# Side-chain changes in a minibinder against a DUF2867 protein

The target, a DUF2867 domain-containing protein from an Acidimicrobiia bacterium: MRIDEFLPESDATHSYEIRIEAPPTAVRRALLEVNLADDLVVRTLLRLRGLPRRATTWAGLEQLGFIRLANEPDELLLGIIGRFWTLTGHLVAVDADGFREHKDPGYAKAAWNFTILPDGNGTRLGTETRVLCSDEASRVRFRRYWKVVGPFSGLIRKRILRQATKGLDR

The starting binder, 83 residues long: GPVAIAELDKNGTITLFVYENEEAKEPKQIKEFPLEKGVNVYMLMPDDDLVRIIALRSKDEDDVKIWSIDFDIKKETGTVKKH

A model of the two together, with the target as the first chain:
Amino acid sequence: MRIDEFLPESDATHSYEIRIEAPPTAVRRALLEVNLADDLVVRTLLRLRGLPRRATTWAGLEQLGFIRLANEPDELLLGIIGRFWTLTGHLVAVDADGFREHKDPGYAKAAWNFTILPDGNGTRLGTETRVLCSDEASRVRFRRYWKVVGPFSGLIRKRILRQATKGLDR
Amino acid sequence: GPVAIAELDKNGTITLFVYENEEAKEPKQIKEFPLEKGVNVYMLMPDDDLVRIIALRSKDEDDVKIWSIDFDIKKETGTVKKH
């Protein structure tokens, strides 16, 4: 997976996976068309995190500084650089090469993928988040933040995958 | 700059401790925000003179309650909202 190319090592990771009774092509199309705001819990948490309303689609996330690192048949990969432990996030505007090359102190890089893999007549739809901090000071601040956020990241990912694939099993 | 720490008790009360800086031995401010038994702190985000705490209580996918606490360090006041 391209996530191993862009961020092979990390200070934190989280993953979640579901099986969908639909072909991989249908699951991928539904994932690309999702609006995260259609889930009330996710919408509320994004708003409280300080993200604008447009941050509910992939295009909106990209306008905020999320970087499309890969868009493969089996993997959608986004990257972002910032100070995630702060309310405003302090996001860094770069492209894919900038993501690879960014080494400035005081930041963290995150890689967030969705994997779409065949599983018999269905699909295994997965998501993984990896975070790598630039230096020890940033790592301390990030770990304090992640200690609180980490236990709930599974809830959010589960809701995102369910919302993206709503109706495909029916 | 200021440092904020939150503690949660078994009754669902969140206590916010605000320190003058990372080296301070004692908090400058201590504030309590009683919410609901079973709540957990989901996020604490200090930025300048504002501290935002997001708390939630989840029994299952269809029973999720969300609160935000916005604390102004200079005014020493907090606003609790349920979402």

The site includes helical target residues such as Leu45, Leu48, Arg49 and Phe152, and loop residues such as Leu87, Thr88 and Val148. The binder meets this largely nonpolar, arginine-bordered surface mainly with strands 4, 5 and 6.

All structures and binding effects here are computed, and none has been measured. Each candidate is built from and compared with the template, the best design so far.

## p.Val41Ile

What does p.Val41Ile do in binder strand 4? Predicted affinity is about the same, so the template stays. Isoleucine rests against target Val148 just as valine does, and its extra carbon finds no new partner.

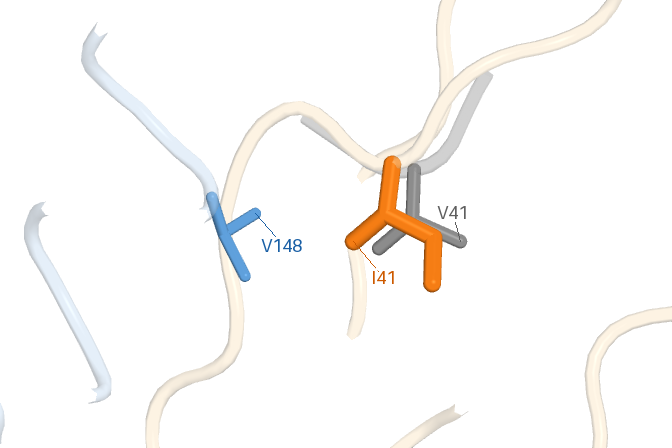
Binder p.Val41Ile beside target Val148, with the old side chain gray, the new one orange and target residues blue. Here and below, any dashes link polar atoms that lie close in one sampled model; a bond that most other predictions lack is treated as absent in the text.

## p.Ser58Tyr

How does p.Ser58Tyr fare in strand 5? Predicted binding is stronger, and this candidate becomes the template. Serine only grazes target Leu155, whereas tyrosine lies against it and hydrogen-bonds to the backbone of target Pro151. The gain probably comes from a ring long enough to cover nonpolar surface while delivering a polar tip to the backbone.

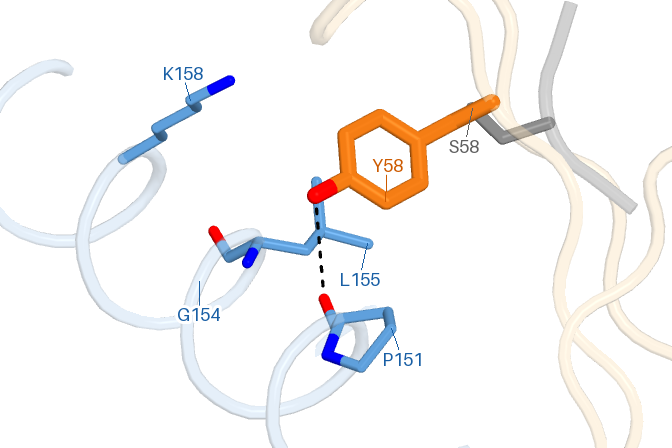
Binder p.Ser58Tyr with target Pro151, Gly154, Leu155 and Lys158.

## p.Tyr42Phe

What follows from p.Tyr42Phe in strand 4? Predicted affinity falls, and the template keeps tyrosine. That residue hydrogen-bonds to target Arg49 and nestles among Arg49, Val148, Val149 and Phe152. Phenylalanine, lacking the hydroxyl, only brushes Val148 and Phe152. Binder Val41 and Met43 gain contacts, but in this setting they apparently cannot make up the loss.

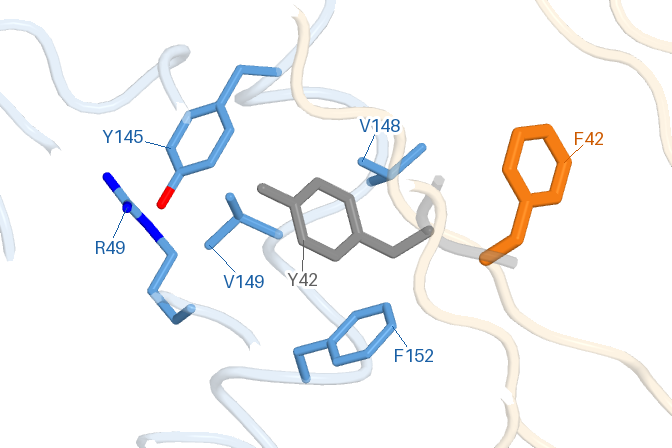
Binder p.Tyr42Phe with target Arg49, Tyr145, Val148, Val149 and Phe152.

## p.Ile66Glu

What is the effect of p.Ile66Glu in strand 6? The change is computed to be strongly unfavorable and is dropped. Isoleucine sits against target Val41, Thr44 and Leu45, while the glutamate candidate yields no reliable model of the complex. Burying a charge against this mostly nonpolar helix face is the likely cost.

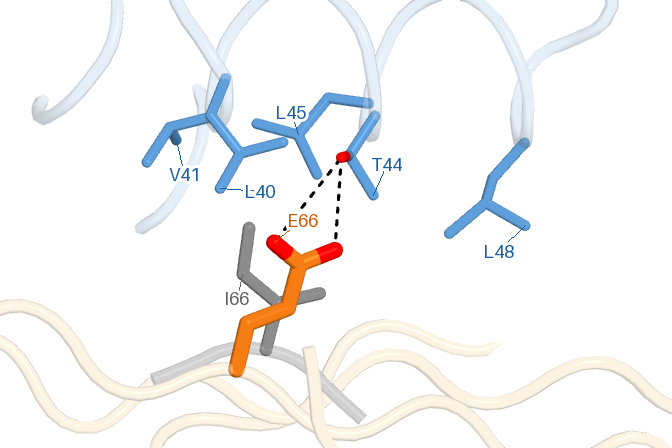
Binder p.Ile66Glu with target Leu40, Val41, Thr44, Leu45 and Leu48.

## p.Leu56Ile

How does strand 5 respond to p.Leu56Ile? Predicted affinity falls sharply, leaving the template as it is. Leucine fits against target Phe152 and Leu155, but with isoleucine the binder cannot be placed with confidence. The two are equally large and similarly hydrophobic, so the position of the branch may be what matters.

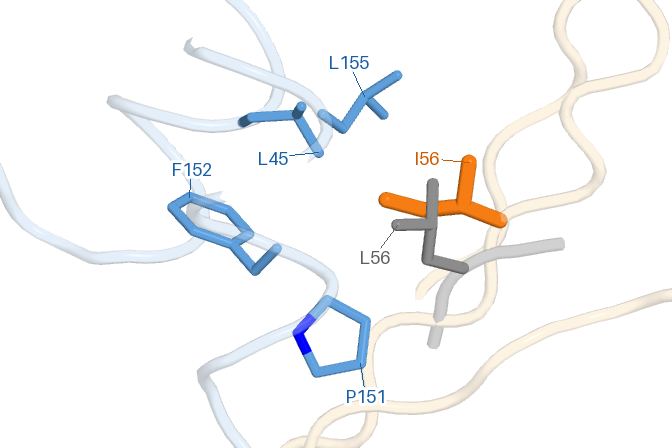
Binder p.Leu56Ile with target Leu45, Pro151, Phe152 and Leu155.

## p.Asp47Glu

What comes of p.Asp47Glu in strand 4? The change is computed to be roughly neutral and is not kept. In this template, aspartate has no persistent partner. The longer glutamate reaches target Thr88 and His90 and hydrogen-bonds to both. Elsewhere, binder Val41 and Met43 gain contacts while binder Tyr42 loses target Phe152. Exposed hydrogen bonds may add little because water already satisfies the same groups.

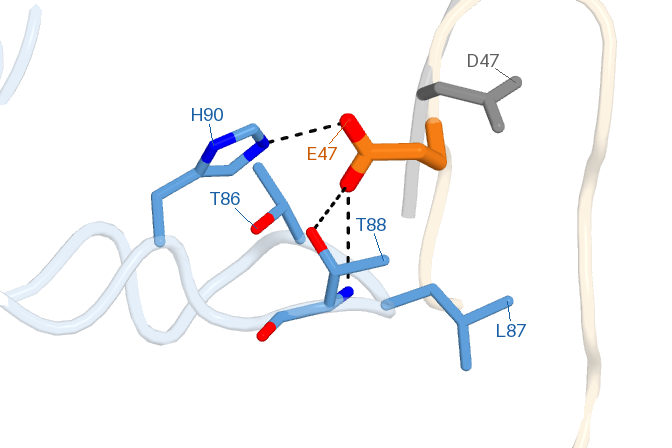
Binder p.Asp47Glu with target Thr86, Leu87, Thr88 and His90, the old binder laid onto the new pose.

## p.Leu56Glu

What happens with p.Leu56Glu in strand 5? Predicted binding is much weaker, and leucine stays. Glutamate retains the contact with target Leu155 but loses Phe152, and a carboxylate probably suits this greasy spot poorly. New contacts from binder Met43 to target Tyr145 and from binder Tyr58 to target Lys158 do not rescue it.

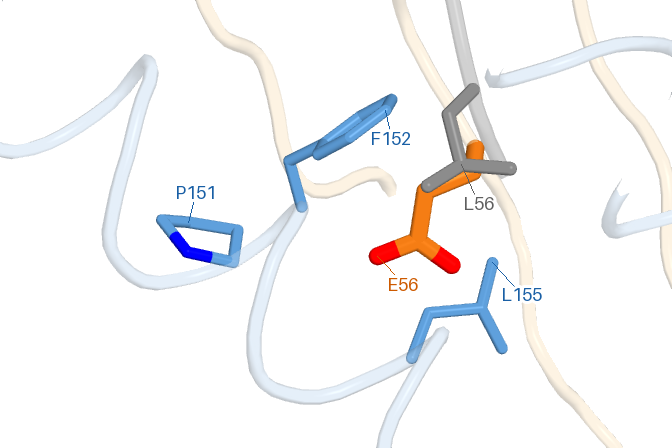
Binder p.Leu56Glu with target Pro151, Phe152 and Leu155.

## p.Asn40Tyr

Where does p.Asn40Tyr, in strand 4, leave the design? Predicted affinity holds about level, so the template is unchanged. Asparagine touches target Pro151, and tyrosine touches Phe152 instead. The larger side chain seems to trade one contact for another of similar worth.

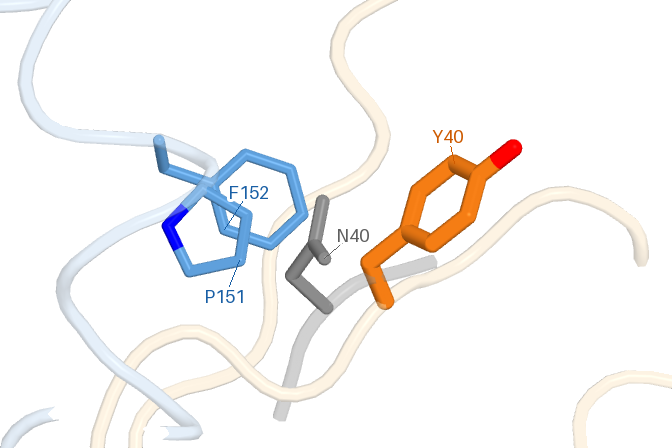
Binder p.Asn40Tyr with target Pro151 and Phe152.

## p.Arg52Leu + p.Leu56Arg + p.Glu61Tyr

How do p.Arg52Leu + p.Leu56Arg + p.Glu61Tyr fare in strand 5 and the following loop? Together they are computed to be highly unfavorable, and none is kept. No dependable bound arrangement emerges. In the template, binder Arg52 hydrogen-bonds to the backbone of target Leu48, binder Leu56 meets target Phe152 and Leu155, and binder Glu61 forms a salt bridge with target Arg162. The earlier results make losing Leu56 a suspect, but the effects cannot be separated.

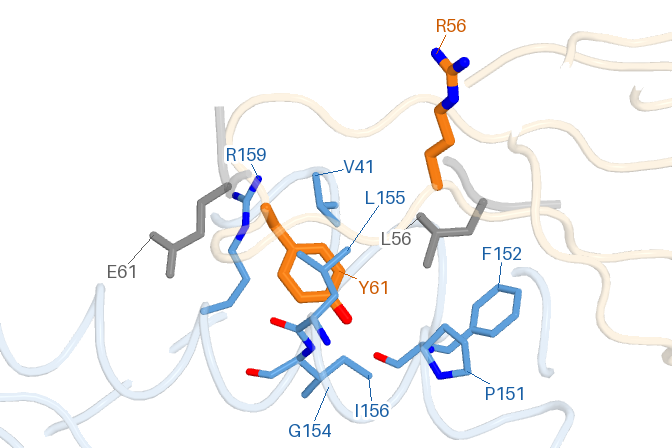
Binder p.Glu61Tyr and p.Leu56Arg near target Phe152, Leu155 and Arg159, the variant laid onto the earlier design's pose.

## p.Asn40Asp + p.Leu44Met + p.Leu56Pro

What do p.Asn40Asp + p.Leu44Met + p.Leu56Pro do across strands 4 and 5? Predicted affinity falls steeply, and the template stands. Binder Asp40 gives up target Pro151, while binder Met44 settles against target Arg49, which leucine only skims. Binder Pro56 keeps target Leu155 but loses Phe152. Proline also lacks the backbone NH used in strand pairing, making it a plausible, though unproven, cause.

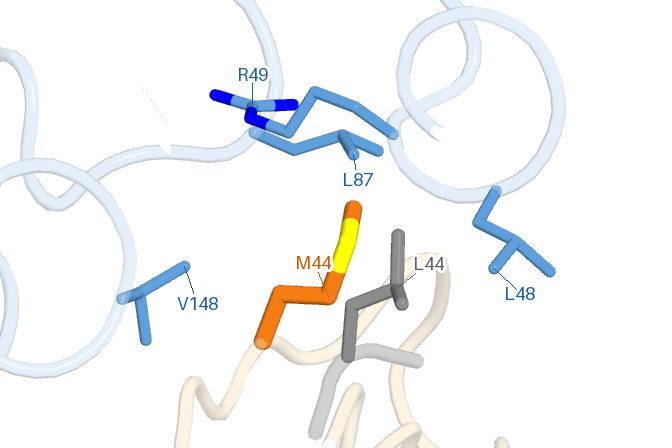
Binder p.Leu44Met with target Leu48, Arg49, Leu87 and Val148.

## p.Lys10Glu + p.Tyr42Phe + p.Tyr58Met

What results from p.Lys10Glu + p.Tyr42Phe + p.Tyr58Met? Predicted binding is weaker, so the candidate is set aside. Binder position 10, in a loop, has no lasting target contact with either charge. Binder Phe42 again loses the hydrogen bond to target Arg49, and binder Met58 keeps target Leu155 but loses the bond to Pro151. Binder Val41 and Met43 gain contacts, while binder Val64 leaves target Val41. Either missing hydroxyl could contribute, and p.Tyr42Phe alone is already computed to be unfavorable.

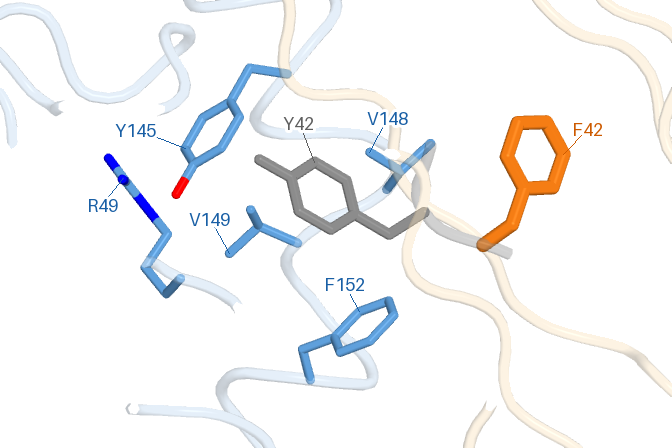
Binder p.Tyr42Phe with target Arg49, Tyr145, Val148, Val149 and Phe152.

## p.Leu44Ile + p.Arg52Met + p.Tyr58Ile

How do strands 4 and 5 take p.Leu44Ile + p.Arg52Met + p.Tyr58Ile? Predicted affinity falls a long way, and the changes are discarded. The model of the complex is too uncertain to read. Binder Leu44 has only glancing contacts to lose, but the methionine and isoleucine side chains cannot replace the hydrogen bonds that binder Arg52 and Tyr58 make to the backbone at target Leu48 and Pro151. Which change matters most is unresolved.

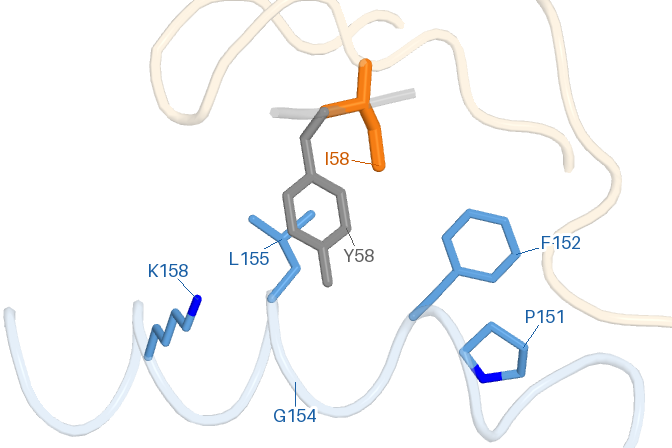
Binder p.Tyr58Ile with target Pro151, Phe152, Gly154, Leu155 and Lys158.

## p.Leu56Phe

What does p.Leu56Phe bring to strand 5? Predicted binding is far weaker, and the template retains leucine. Yet phenylalanine keeps target Phe152 and Leu155 and adds Pro151, while binder Ile54 and Tyr58 gain target Arg49 and Lys158, respectively. These contacts do not explain the loss. Taken with the other replacements here, the result suggests a space closely matched to leucine's shape.

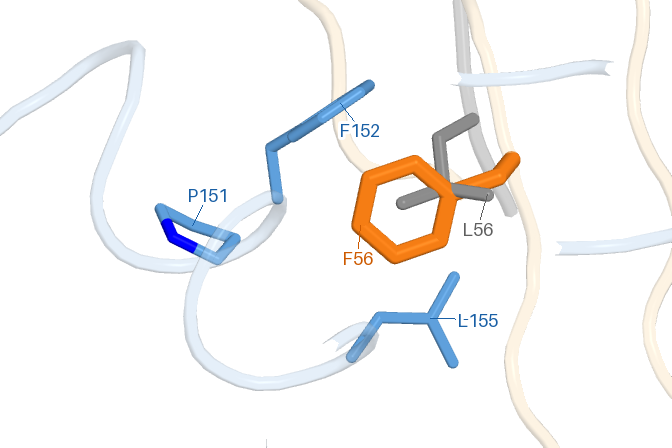
Binder p.Leu56Phe with target Pro151, Phe152 and Leu155.

## p.Val41Ala + p.Tyr42Phe + p.Pro46Gln

What is the outcome of p.Val41Ala + p.Tyr42Phe + p.Pro46Gln, all in strand 4? Predicted affinity rises, and all three enter the template. Binder Ala41 rests against target Pro151 and Phe152, where valine only skims Val148 and Phe152. Binder Phe42 loses the bond to target Arg49 but forms a backbone-to-backbone hydrogen bond with Val148. Binder Gln46 forms one with target Trp85, whereas proline merely grazes Leu87. Binder Ile5, Glu22 and Met43 also gain target Arg144, Arg141 and Tyr145, respectively, although binder Ile66 loses target Val41.

A smaller residue at 41 and a free backbone NH at 46 may let the strand settle differently. That could explain why Phe42 is accommodated here, but no single change can take the credit.

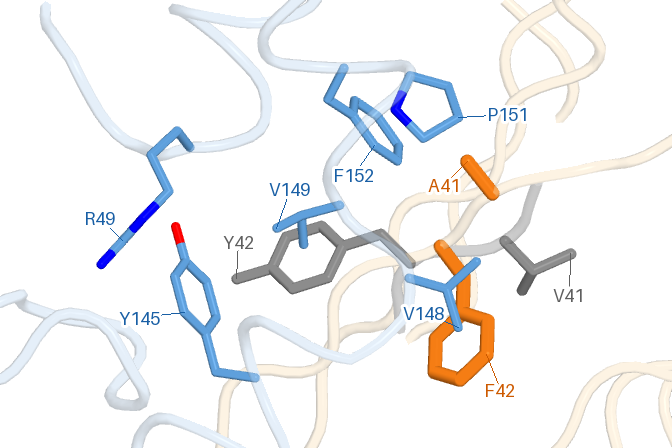
Binder p.Tyr42Phe and p.Val41Ala with target Arg49, Tyr145, Val148, Val149, Pro151 and Phe152.

## p.Ile5Tyr + p.Glu61Tyr + p.Ser68Ile

What happens under p.Ile5Tyr + p.Glu61Tyr + p.Ser68Ile? The combination is computed to be very unfavorable and is not adopted. In strand 1, binder Tyr5 leaves target Arg144, which binder Tyr19 picks up, and only brushes Lys147. Binder Tyr61 keeps the loop's backbone bond to target Arg159 but cannot form the salt bridge with Arg162. In strand 6, binder Ile68 touches target Leu48 as serine does. Binder Asp47 also loses a bond to the backbone of target Thr88. The lost polar pairings may matter, though none is isolated.

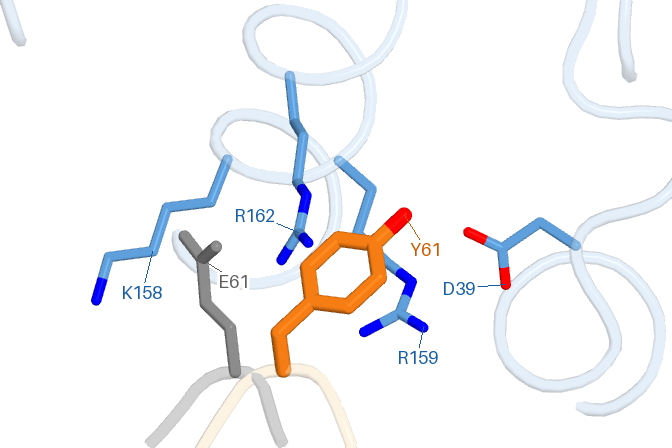
Binder p.Glu61Tyr with target Asp39, Lys158, Arg159 and Arg162.

## p.Leu50Lys

How does p.Leu50Lys fare in strand 5? Predicted binding is stronger, making this the new template. Both side chains make only slight contact with target Leu87, so the contacts leave the gain unexplained. Lysine may simply suit a position at the edge of the interface that is open to water.

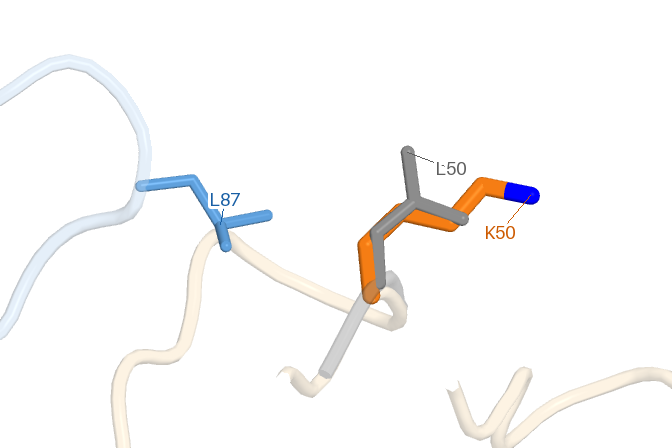
Binder p.Leu50Lys beside target Leu87.

## p.Ala6Gly

What does p.Ala6Gly do in strand 1? Predicted affinity is essentially unchanged, and alanine stays. Its backbone hydrogen bond to target Lys147 disappears with the more flexible glycine, while binder Glu22 gains a salt bridge with target Arg144. The two effects may offset each other.

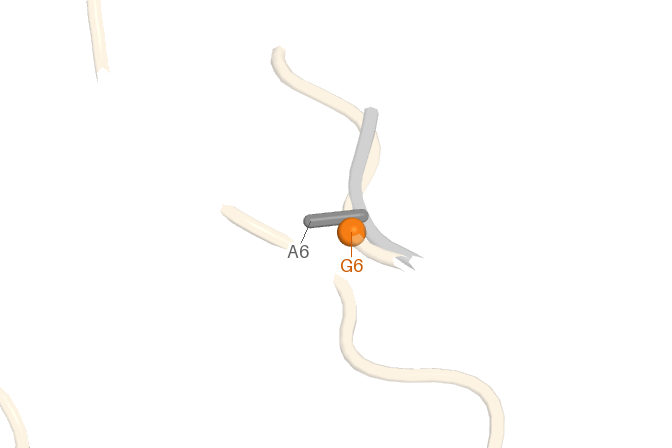
Binder p.Ala6Gly, with no target residue close enough to be drawn.

## The resulting design

The best design carries p.Val41Ala + p.Tyr42Phe + p.Pro46Gln + p.Leu50Lys + p.Ser58Tyr. Its predicted binding is far stronger than that of the starting binder, and its interface is modelled with confidence.

Its sequence is: GPVAIAELDKNGTITLFVYENEEAKEPKQIKEFPLEKGVNAFMLMQDDDKVRIIALRYKDEDDVKIWSIDFDIKKETGTVKKH

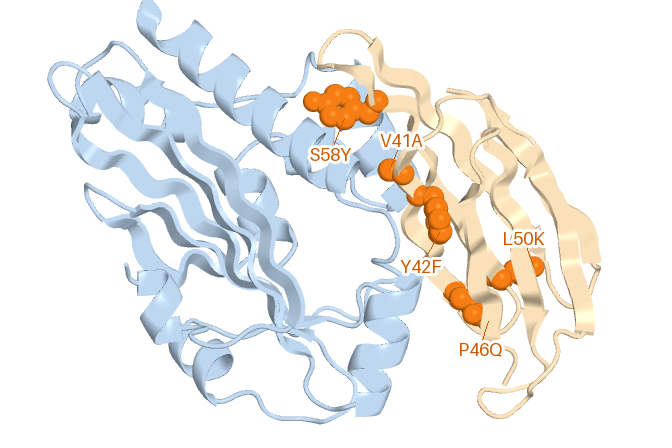
The whole final complex, with the target pale blue, the binder pale orange and the side chains that differ from the start as orange spheres.

## What does this target want from a binder?

The predictions favor a closely fitted nonpolar center. Binder Leu56 meets target Phe152 and Leu155, binder Ile66 covers target Val41, Thr44 and Leu45, and binder Met43, Met45 and Ile54 extend this surface. At binder position 58 they favor tyrosine, which lies across target Pro151 and Leu155.

Along strand 4 they favor Ala41, Phe42 and Gln46 as a set, with backbone bonds to target Val148 and Trp85. Without those accompanying changes, tyrosine is preferred at 42. Around the rim they favor lysine at binder position 50 and, more tentatively, keeping Arg52 for the backbone of target Leu48 and acidic residues such as Glu22, Glu61 and Asp62 near the target's arginines.

The predictions argue against an acidic residue at binder position 66 and against every replacement tried at 56, even hydrophobic ones. Larger side chains at 40, 41 and 47 bring no computed gain, so an added contact is not by itself a sign of stronger predicted binding.